# Fitting a nanobody to the strands of ApaG

The target is the Co2+/Mg2+ efflux protein ApaG from a Saprospiraceae bacterium: MTSLTTKGVNVDIKVDFHTESDTDGRAGFIFIYHISIRNHNRFPVQLLSRHWRIFDSNGEVRYVDGEGVVGLQPIIEPDQIFDYSSFCNLSTELGTMSGTYTLENLHSGNLFEVDIPTFELATPAIMN

The starting nanobody is: EVQLVESGGGLVQAGGSLRLSCVASGITIEHLILAWYRQPPGNERDWVATIHLDFTLYADSVKGRFTVSRDNAKNTLYLQMNSLEPEDTATYYCWDFNHYIWGQGTLVTVSS

A model of the two together, with the target as the first chain:
């Protein structure tokens, strides 16, 4: 479990390995990550977009940018938690993810970024 | 209370088709990671298929024969099983990766 608080917003991450899969002729290692976002500010925030950096141990780096998460732009009230889960596909058994969320302070209208701490994606076979 | 309830199992001849349903209550499934597993008699549960948003994944043994889908309006996960073989005989379970919840299972028996 990996955790980081940025500007009053806590991001907690848990990762599970799901399966090795061949999707559309591409072999891959499918990881599920579970994210909890807690708002410790006195103002509500809205998650507007995400930016991911994905490192695969074969040296490949890719970026994912998109609106919201899992098709939602949740509003997270003071002291509220929003939970979601999603996939990451690696070509190898080991890699990392990191990134940022862009949030809006709904009282001021100001945008700000919160950090997603770097976390490891690893299959059970390479863990000791 | 959150529940997953499977239905649609039964006896079918080899080469036949069957559609399983998993109705969720107490949660909305649209944004979840959901899967089908099966447990053949006397064996461990095996992964069959997973769906998340627009993405689907299948075990090699069922690719091309089985299709996972969902109907968000009915809050229901489906497994369409075609070209069934006796080796597909198992109790089929739906699984919620977000909440770690199993359904109760529905038995599928494929006769030759």
């Amino acid at each position: 479990m990996t955790s980081l608080t940025t500007k009053g917003v806590n991001v907690d991450i848990k990762v599970d390995f799901h399966t090795e899969s061949d999707t559309d002729g591409r072999a891959g290692f499918i990881f599920i990550y579970h994210i909890s976002i807690r708002n410790h500010n006195r103002f509500p925030v809205q998650l507007l977009s995400r930016h991911w950096r994905i490192f695969d141990s074969n040296g490949e780096v890719r970026y994912v940018d998109g609106e919201g998460v899992v098709g939602l732009q949740p509003i997270i009230e003071p002291d509220q938690i929003f939970d979601y889960s999603s996939f990451c596909n690696l070509s190898t058994e080991l890699g990392t993810m990191s990134g940022t969320y862009t949030l809006e302070n709904l009282h001021s209208g100001n945008l700000f970024e919160v950090d997603i701490p770097t976390f490891e994606l690893a299959t059970p076979a390479i863990m000791n | 209370e959150v529940q997953l309830v499977e239905s649609g199992g039964g006896l079918v001849q080899a080469g036949g088709s069957l559609r399983l349903s998993c109705v969720a209550s107490g949660i909305t499934i649209e944004h979840l990671i959901l899967a089908w597993y099966r447990q053949p008699p006397g064996n461990e549960r095996d992964w069959v298929a997973t769906i998340h948003l627009d993405f689907t994944l299948y075990a090699d043994s069922v690719k091309g024969r089985f299709t996972v889908s969902r109907d968000n309006a009915k809050n229901t996960l489906y497994l369409q099983m075609n070209s069934l073989e006796p080796e597909d005989t198992a109790t089929y379970y739906c699984w919620d990766f977000n909440h770690y919840i199993w359904g109760q299972g529905t038995l599928v028996t494929v006769s030759s």

The site lies mostly on strands. Target I30, I32 and F87 offer a hydrophobic patch, bordered by the more polar D16, H18, H34, S85 and S86, while a target loop supplies V70, G71 and L72. The nanobody meets this surface mainly through its three binding loops, CDR1 to CDR3.

Numbering is sequential along each chain, and all substitutions are in the binder. The structures and the direction of each change in binding come from computation, with no measurement to confirm them.

## Trial 1

Problem: What does H52F+L53Q+Y100K do to the starting design?

Solution: It is predicted to be severely damaging. The substitutions remove H52's hydrogen bond to target S86, L53's contact with target V70 and Y100's hydrogen bonds to target K14, D16 and H34. No reliable pose emerges to show what replaces them.

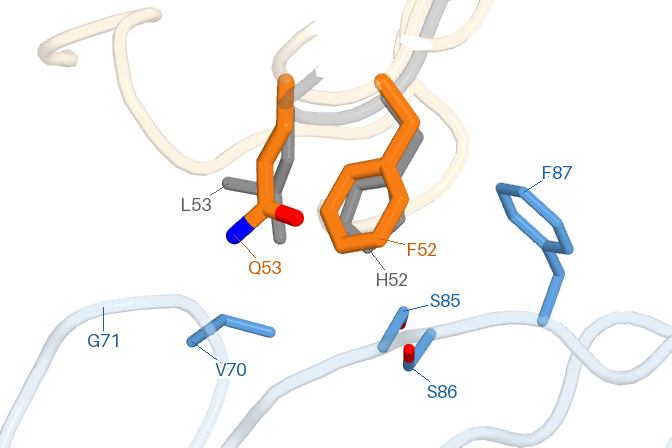
H52F+L53Q near target V70, S86 and F87, with old side chains gray, new ones orange and target residues blue. Here and below, any dashes link polar atoms that lie close in one sampled model; the text follows the consensus of the predictions, so the two can differ.

## Trial 2

Problem: How does L53Q+F55E+Y100P fare?

Solution: This set is also predicted to be very damaging, and its placement is uncertain. Originally, L53 and F55 in CDR2 rest against target V70 and F87, respectively. Both become polar, while proline in CDR3 cannot reproduce tyrosine's side-chain hydrogen bonds.

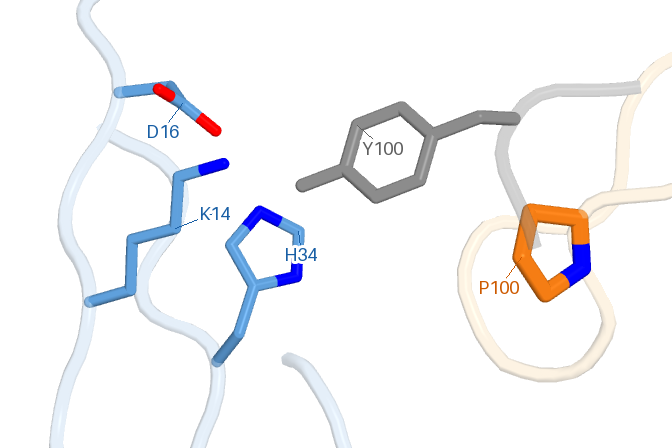
Y100P beside target K14, D16 and H34.

## Trial 3

Problem: What follows from H52L+F55E+N98L?

Solution: The combination is predicted to be advantageous and becomes the best design so far. In CDR3, N98 only grazes target Y84 and S85, whereas L98 packs against both, plus target H34 and D83. L52 and E55 keep contact with target F87.

Hydrogen bonds from H52 to target S86 and Y100 to target D16 disappear, as does T50's contact with target F87. Leucine's added packing at 98 may outweigh these losses, though no substitution is tested alone.

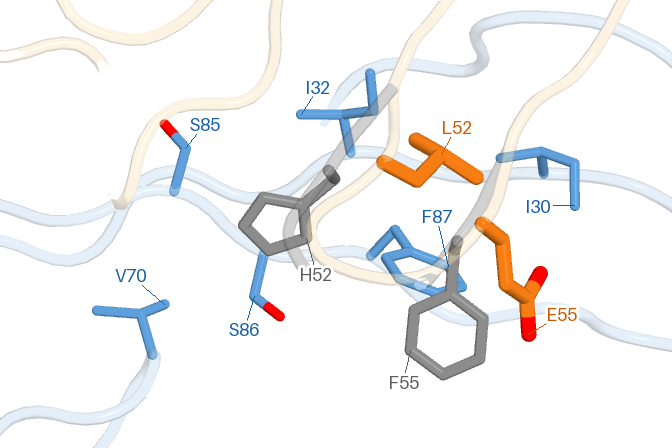
H52L+F55E near target S86 and F87.

## Trial 4

Problem: With those substitutions carried forward, what does L57T+F97L+L98S do?

Solution: It is predicted to be highly damaging, leaving no dependable pose. L57 in CDR2 touches target I30, F97 in CDR3 covers target H18 and I32, and L98 lies against target Y84 and its neighbors. Shrinking all three plausibly removes too much hydrophobic surface.

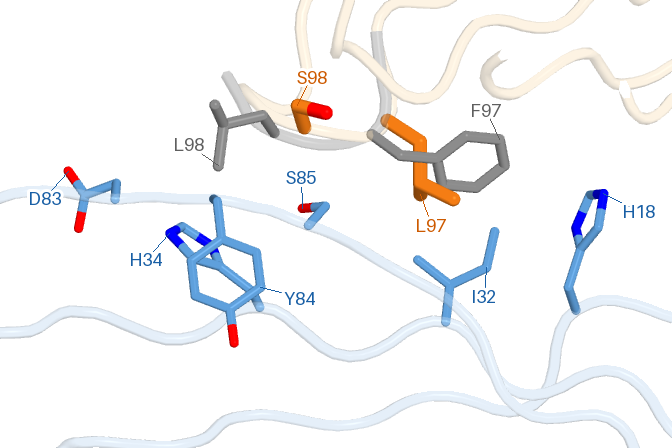
F97L+L98S overlaid on the earlier pose, near target H18, I32 and Y84.

## Trial 5

Problem: What is the effect of T50E+L52I+Y100R?

Solution: The prediction is strongly damaging. E50 in CDR2 retains threonine's hydrogen bond to target H18, and I52 reaches target I30 as well as F87. However, R100 finds no lasting partner in place of tyrosine's bond to target H34. The binder shifts, pulling its H31 off target V70 and L72, and gains such as E55's hydrogen bond to target S21 apparently cannot compensate.

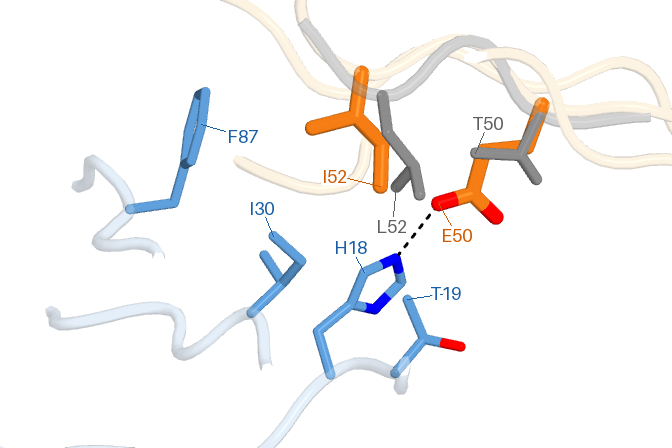
T50E+L52I near target H18, I30 and F87, with the old binder overlaid on the new pose.

## Trial 6

Problem: How does the design respond to T50I+L53Q+E55I?

Solution: The change is predicted to be severely damaging. Isoleucine cannot make T50's hydrogen bond to target H18, glutamine puts a polar group where L53 meets target V70, and I55 replaces a contact with target F87. Without a trustworthy pose, the cause stays open.

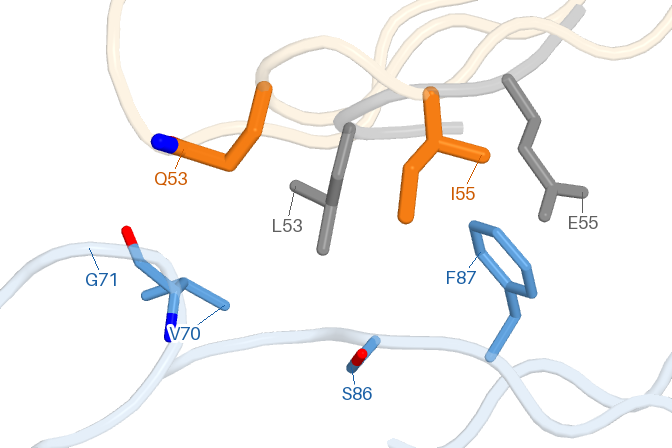
L53Q+E55I near target V70 and F87.

## Trial 7

Problem: What happens with H31Q+L53I+F97E?

Solution: These substitutions are predicted to be very damaging, with no clear binding arrangement. H31 in CDR1 ordinarily hydrogen-bonds to the backbone of target V70, a residue L53 also touches. Disturbing both may loosen that loop, while E97 would bring a charge near hydrophobic target I32.

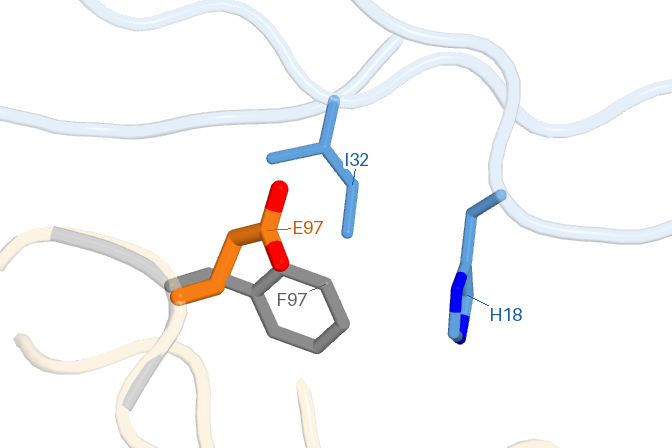
F97E overlaid on the earlier pose, beside target H18 and I32.

## Trial 8

Problem: Where does I33W+F97D+L98Y lead?

Solution: It is predicted to be highly damaging, and the pose is unresolved. I33 in CDR1 fits against target I32, S86 and F87, where tryptophan may be too bulky. Aspartate removes F97's aromatic surface, and tyrosine demands more room than L98.

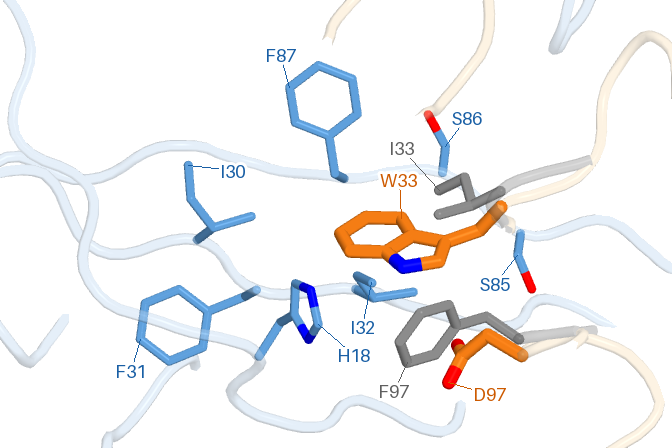
I33W+F97D overlaid on the earlier pose, near target H18, I32 and F87.

## Trial 9

Problem: How does I33Y+L57M+L98I compare?

Solution: The trio is predicted to be strongly damaging. It reshapes the side chains facing target I32, I30 and Y84, respectively. These contacts may depend on shape as well as hydrophobicity, but there is no convincing pose to check.

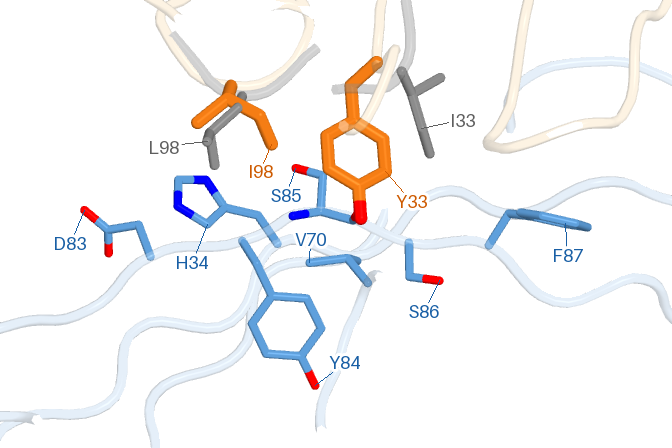
I33Y+L98I overlaid on the earlier pose, near target Y84, S85 and F87.

## Trial 10

Problem: What comes of L53F+F97W+L98I?

Solution: The result is predicted to be severely damaging. F53 adds target S86 to its contacts, W97 adds target D16, and Y100 regains its hydrogen bond to that aspartate. Yet I98 merely brushes the surface leucine covers, H31 loses target V70, and I33 loses target F87. The new contacts seem to come at the expense of more useful ones.

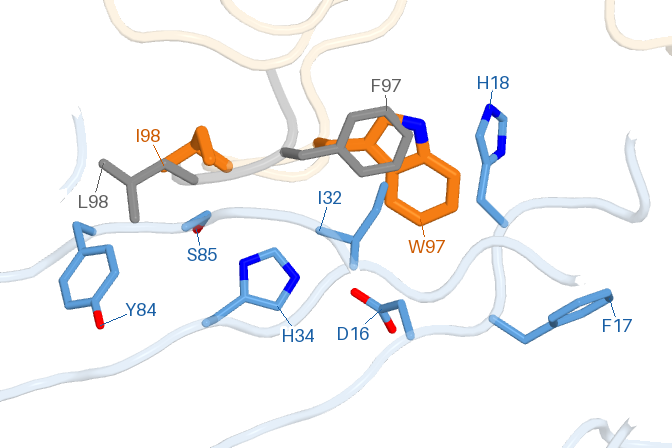
F97W+L98I near target D16, H18, H34 and S85.

## Trial 11

Problem: What does H31R+L53Y+Y100I change?

Solution: It is predicted to be damaging, though less severely. R31 keeps target L72 but loses histidine's hold on target V70. Y53 also leaves that valine, instead touching target F87 and hydrogen-bonding to the backbone of target S85. That may partly offset the losses, which include the bond to target H34 that I100 cannot make.

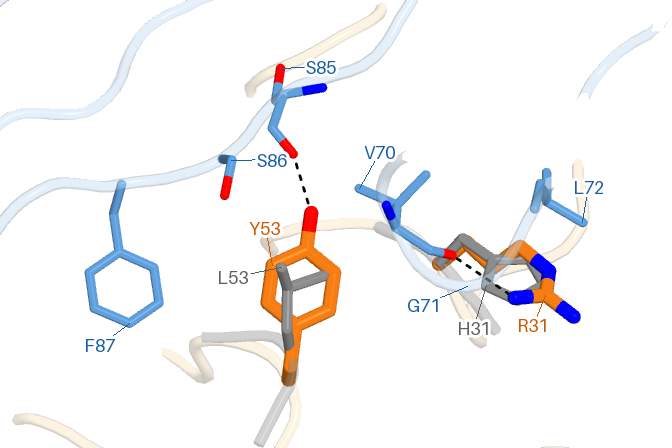
H31R+L53Y near target V70, L72, S85 and F87.

## Trial 12

Problem: How does I33P+L52I+Y100F turn out?

Solution: This variant is predicted to be very damaging and cannot be placed reliably. Proline may distort CDR1 where I33 meets the hydrophobic patch, I52 changes the branching beside target F87, and phenylalanine lacks the hydroxyl for Y100's bond to target H34.

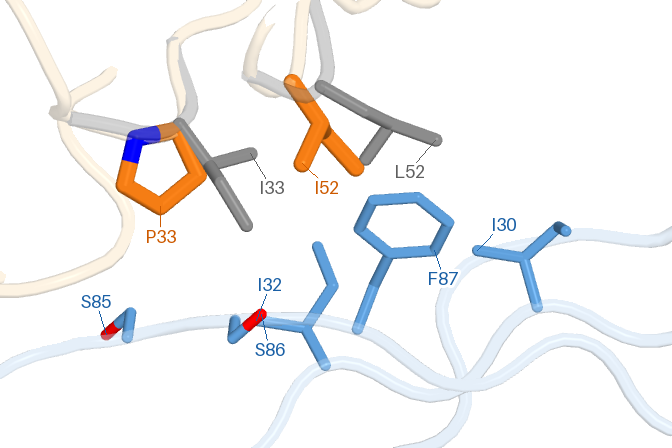
I33P+L52I overlaid on the earlier pose, near target I32 and F87.

## Trial 13

Problem: What about H31I+L57S+L98T?

Solution: It is predicted to be highly damaging, with no settled pose. Isoleucine cannot supply H31's hydrogen bond to the target V70 backbone. Small, polar serine and threonine probably cover target I30 and Y84 less well than the leucines do.

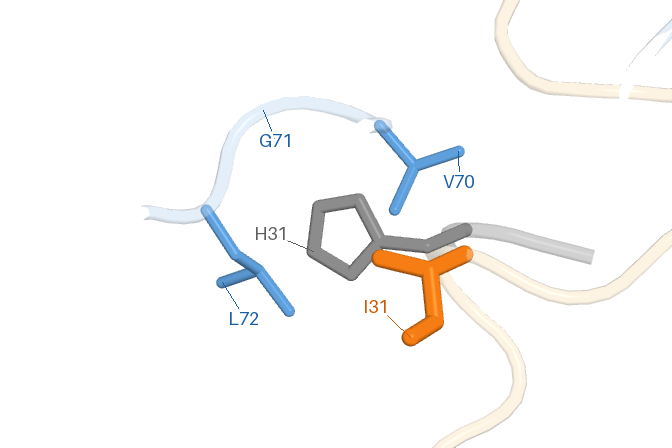
H31I beside target V70, G71 and L72.

## Trial 14

Problem: What results from I33L+T50L+Y100R?

Solution: The set is predicted to be advantageous and is carried forward as the best design so far. L33 keeps isoleucine's contacts and adds target S85. L50 gives up threonine's hydrogen bond to target H18 and lies against target F87, while R100 trades the bond to target H34 for a salt bridge with target D16.

The binder shifts, bringing L52 onto target V70 and S86, and L53 onto target G71. The same arginine has no steady partner in trial 5, so its value likely depends on the accompanying substitutions.

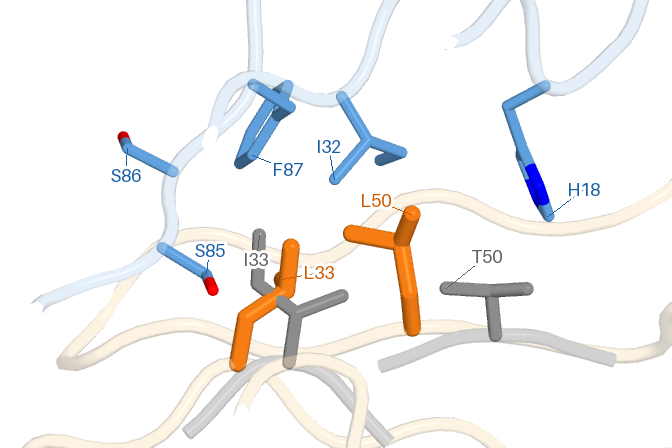
I33L+T50L near target H18, I32, S85 and F87.

## Trial 15

Problem: From this new base, what does L50P+L57F+Y58F do?

Solution: It is predicted to be severely damaging, yielding no credible pose. L50 and L57 both meet target F87, and proline or a larger ring could upset that fit. Y58 in CDR2 only skims target S21, so its contacts explain little.

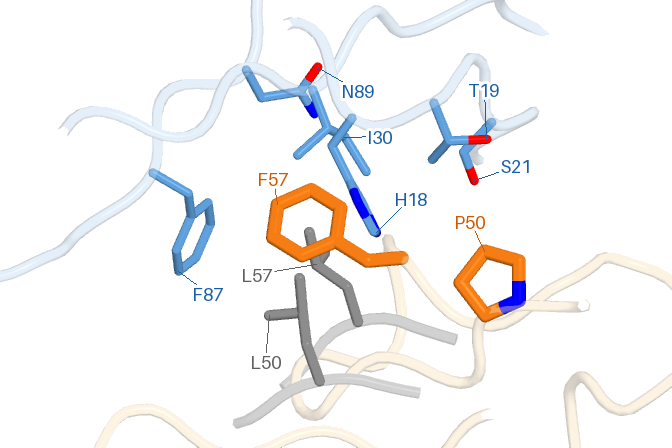
L50P+L57F overlaid on the earlier pose, near target H18, I30 and F87.

## Trial 16

Problem: How does L33T+L50W+L98V perform?

Solution: The prediction is strongly damaging, and the geometry is uncertain. Threonine and valine shorten the side chains reaching target I32 and Y84, respectively, possibly leaving gaps. Tryptophan may crowd the spot where L50 meets target F87.

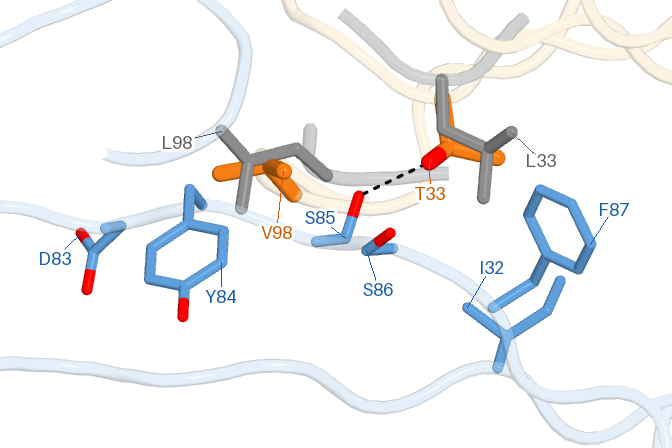
L33T+L98V near target I32, D83, Y84 and F87.

## Trial 17

Problem: What is the outcome of L33M+L52S+L98E?

Solution: It is predicted to be very damaging, without a well-defined pose. Methionine is more flexible than L33, and serine probably cannot span target V70, S86 and F87 as L52 does. Glutamate could be repelled by target D83, which L98 touches.

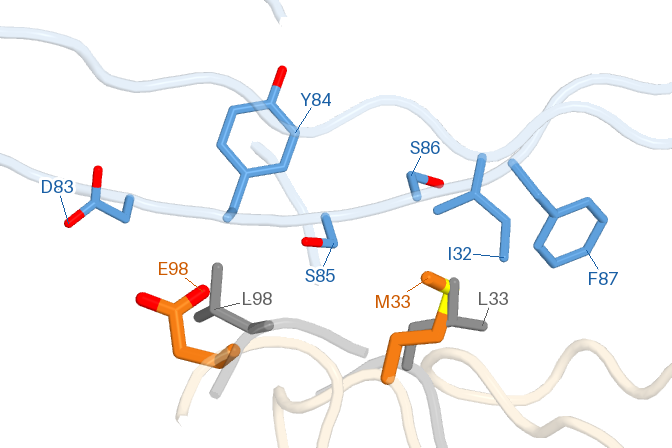
L33M+L98E near target I32, D83 and Y84.

## What this target wants

The best design overall carries I33L+T50L+H52L+F55E+N98L+Y100R and is predicted to be far better than the start, with a confidently modelled interface.

Its sequence is: EVQLVESGGGLVQAGGSLRLSCVASGITIEHLLLAWYRQPPGNERDWVALILLDETLYADSVKGRFTVSRDNAKNTLYLQMNSLEPEDTATYYCWDFLHRIWGQGTLVTVSS

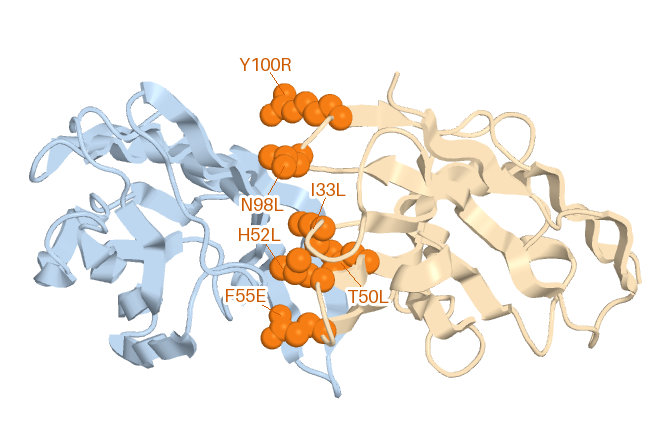
The final complex, with the target pale blue, the binder pale orange and side chains that differ from the start as orange spheres.

The predictions favor leucines at binder positions 33, 50, 52 and 57, clustered around target F87, with binder E55 accommodated alongside. On the target's V70 loop, they favor H31 for its hydrogen bond to the backbone and L53 for nonpolar contact. In CDR3, they favor F97 against target H18 and I32, L98 against target D83 and Y84, and R100 where it can reach target D16. The binder's framework contributes too: W47 rests on target H18 and T19, and D60 and K63 hydrogen-bond to the backbone of target D22.

Because substitutions always come in groups, these preferences are inferences. With that caution, the predictions argue against aromatic rings at binder position 33, acidic residues at 97 or 98, prolines at the interface, small polar replacements for the leucines, and changes that pull H31 away from the target loop.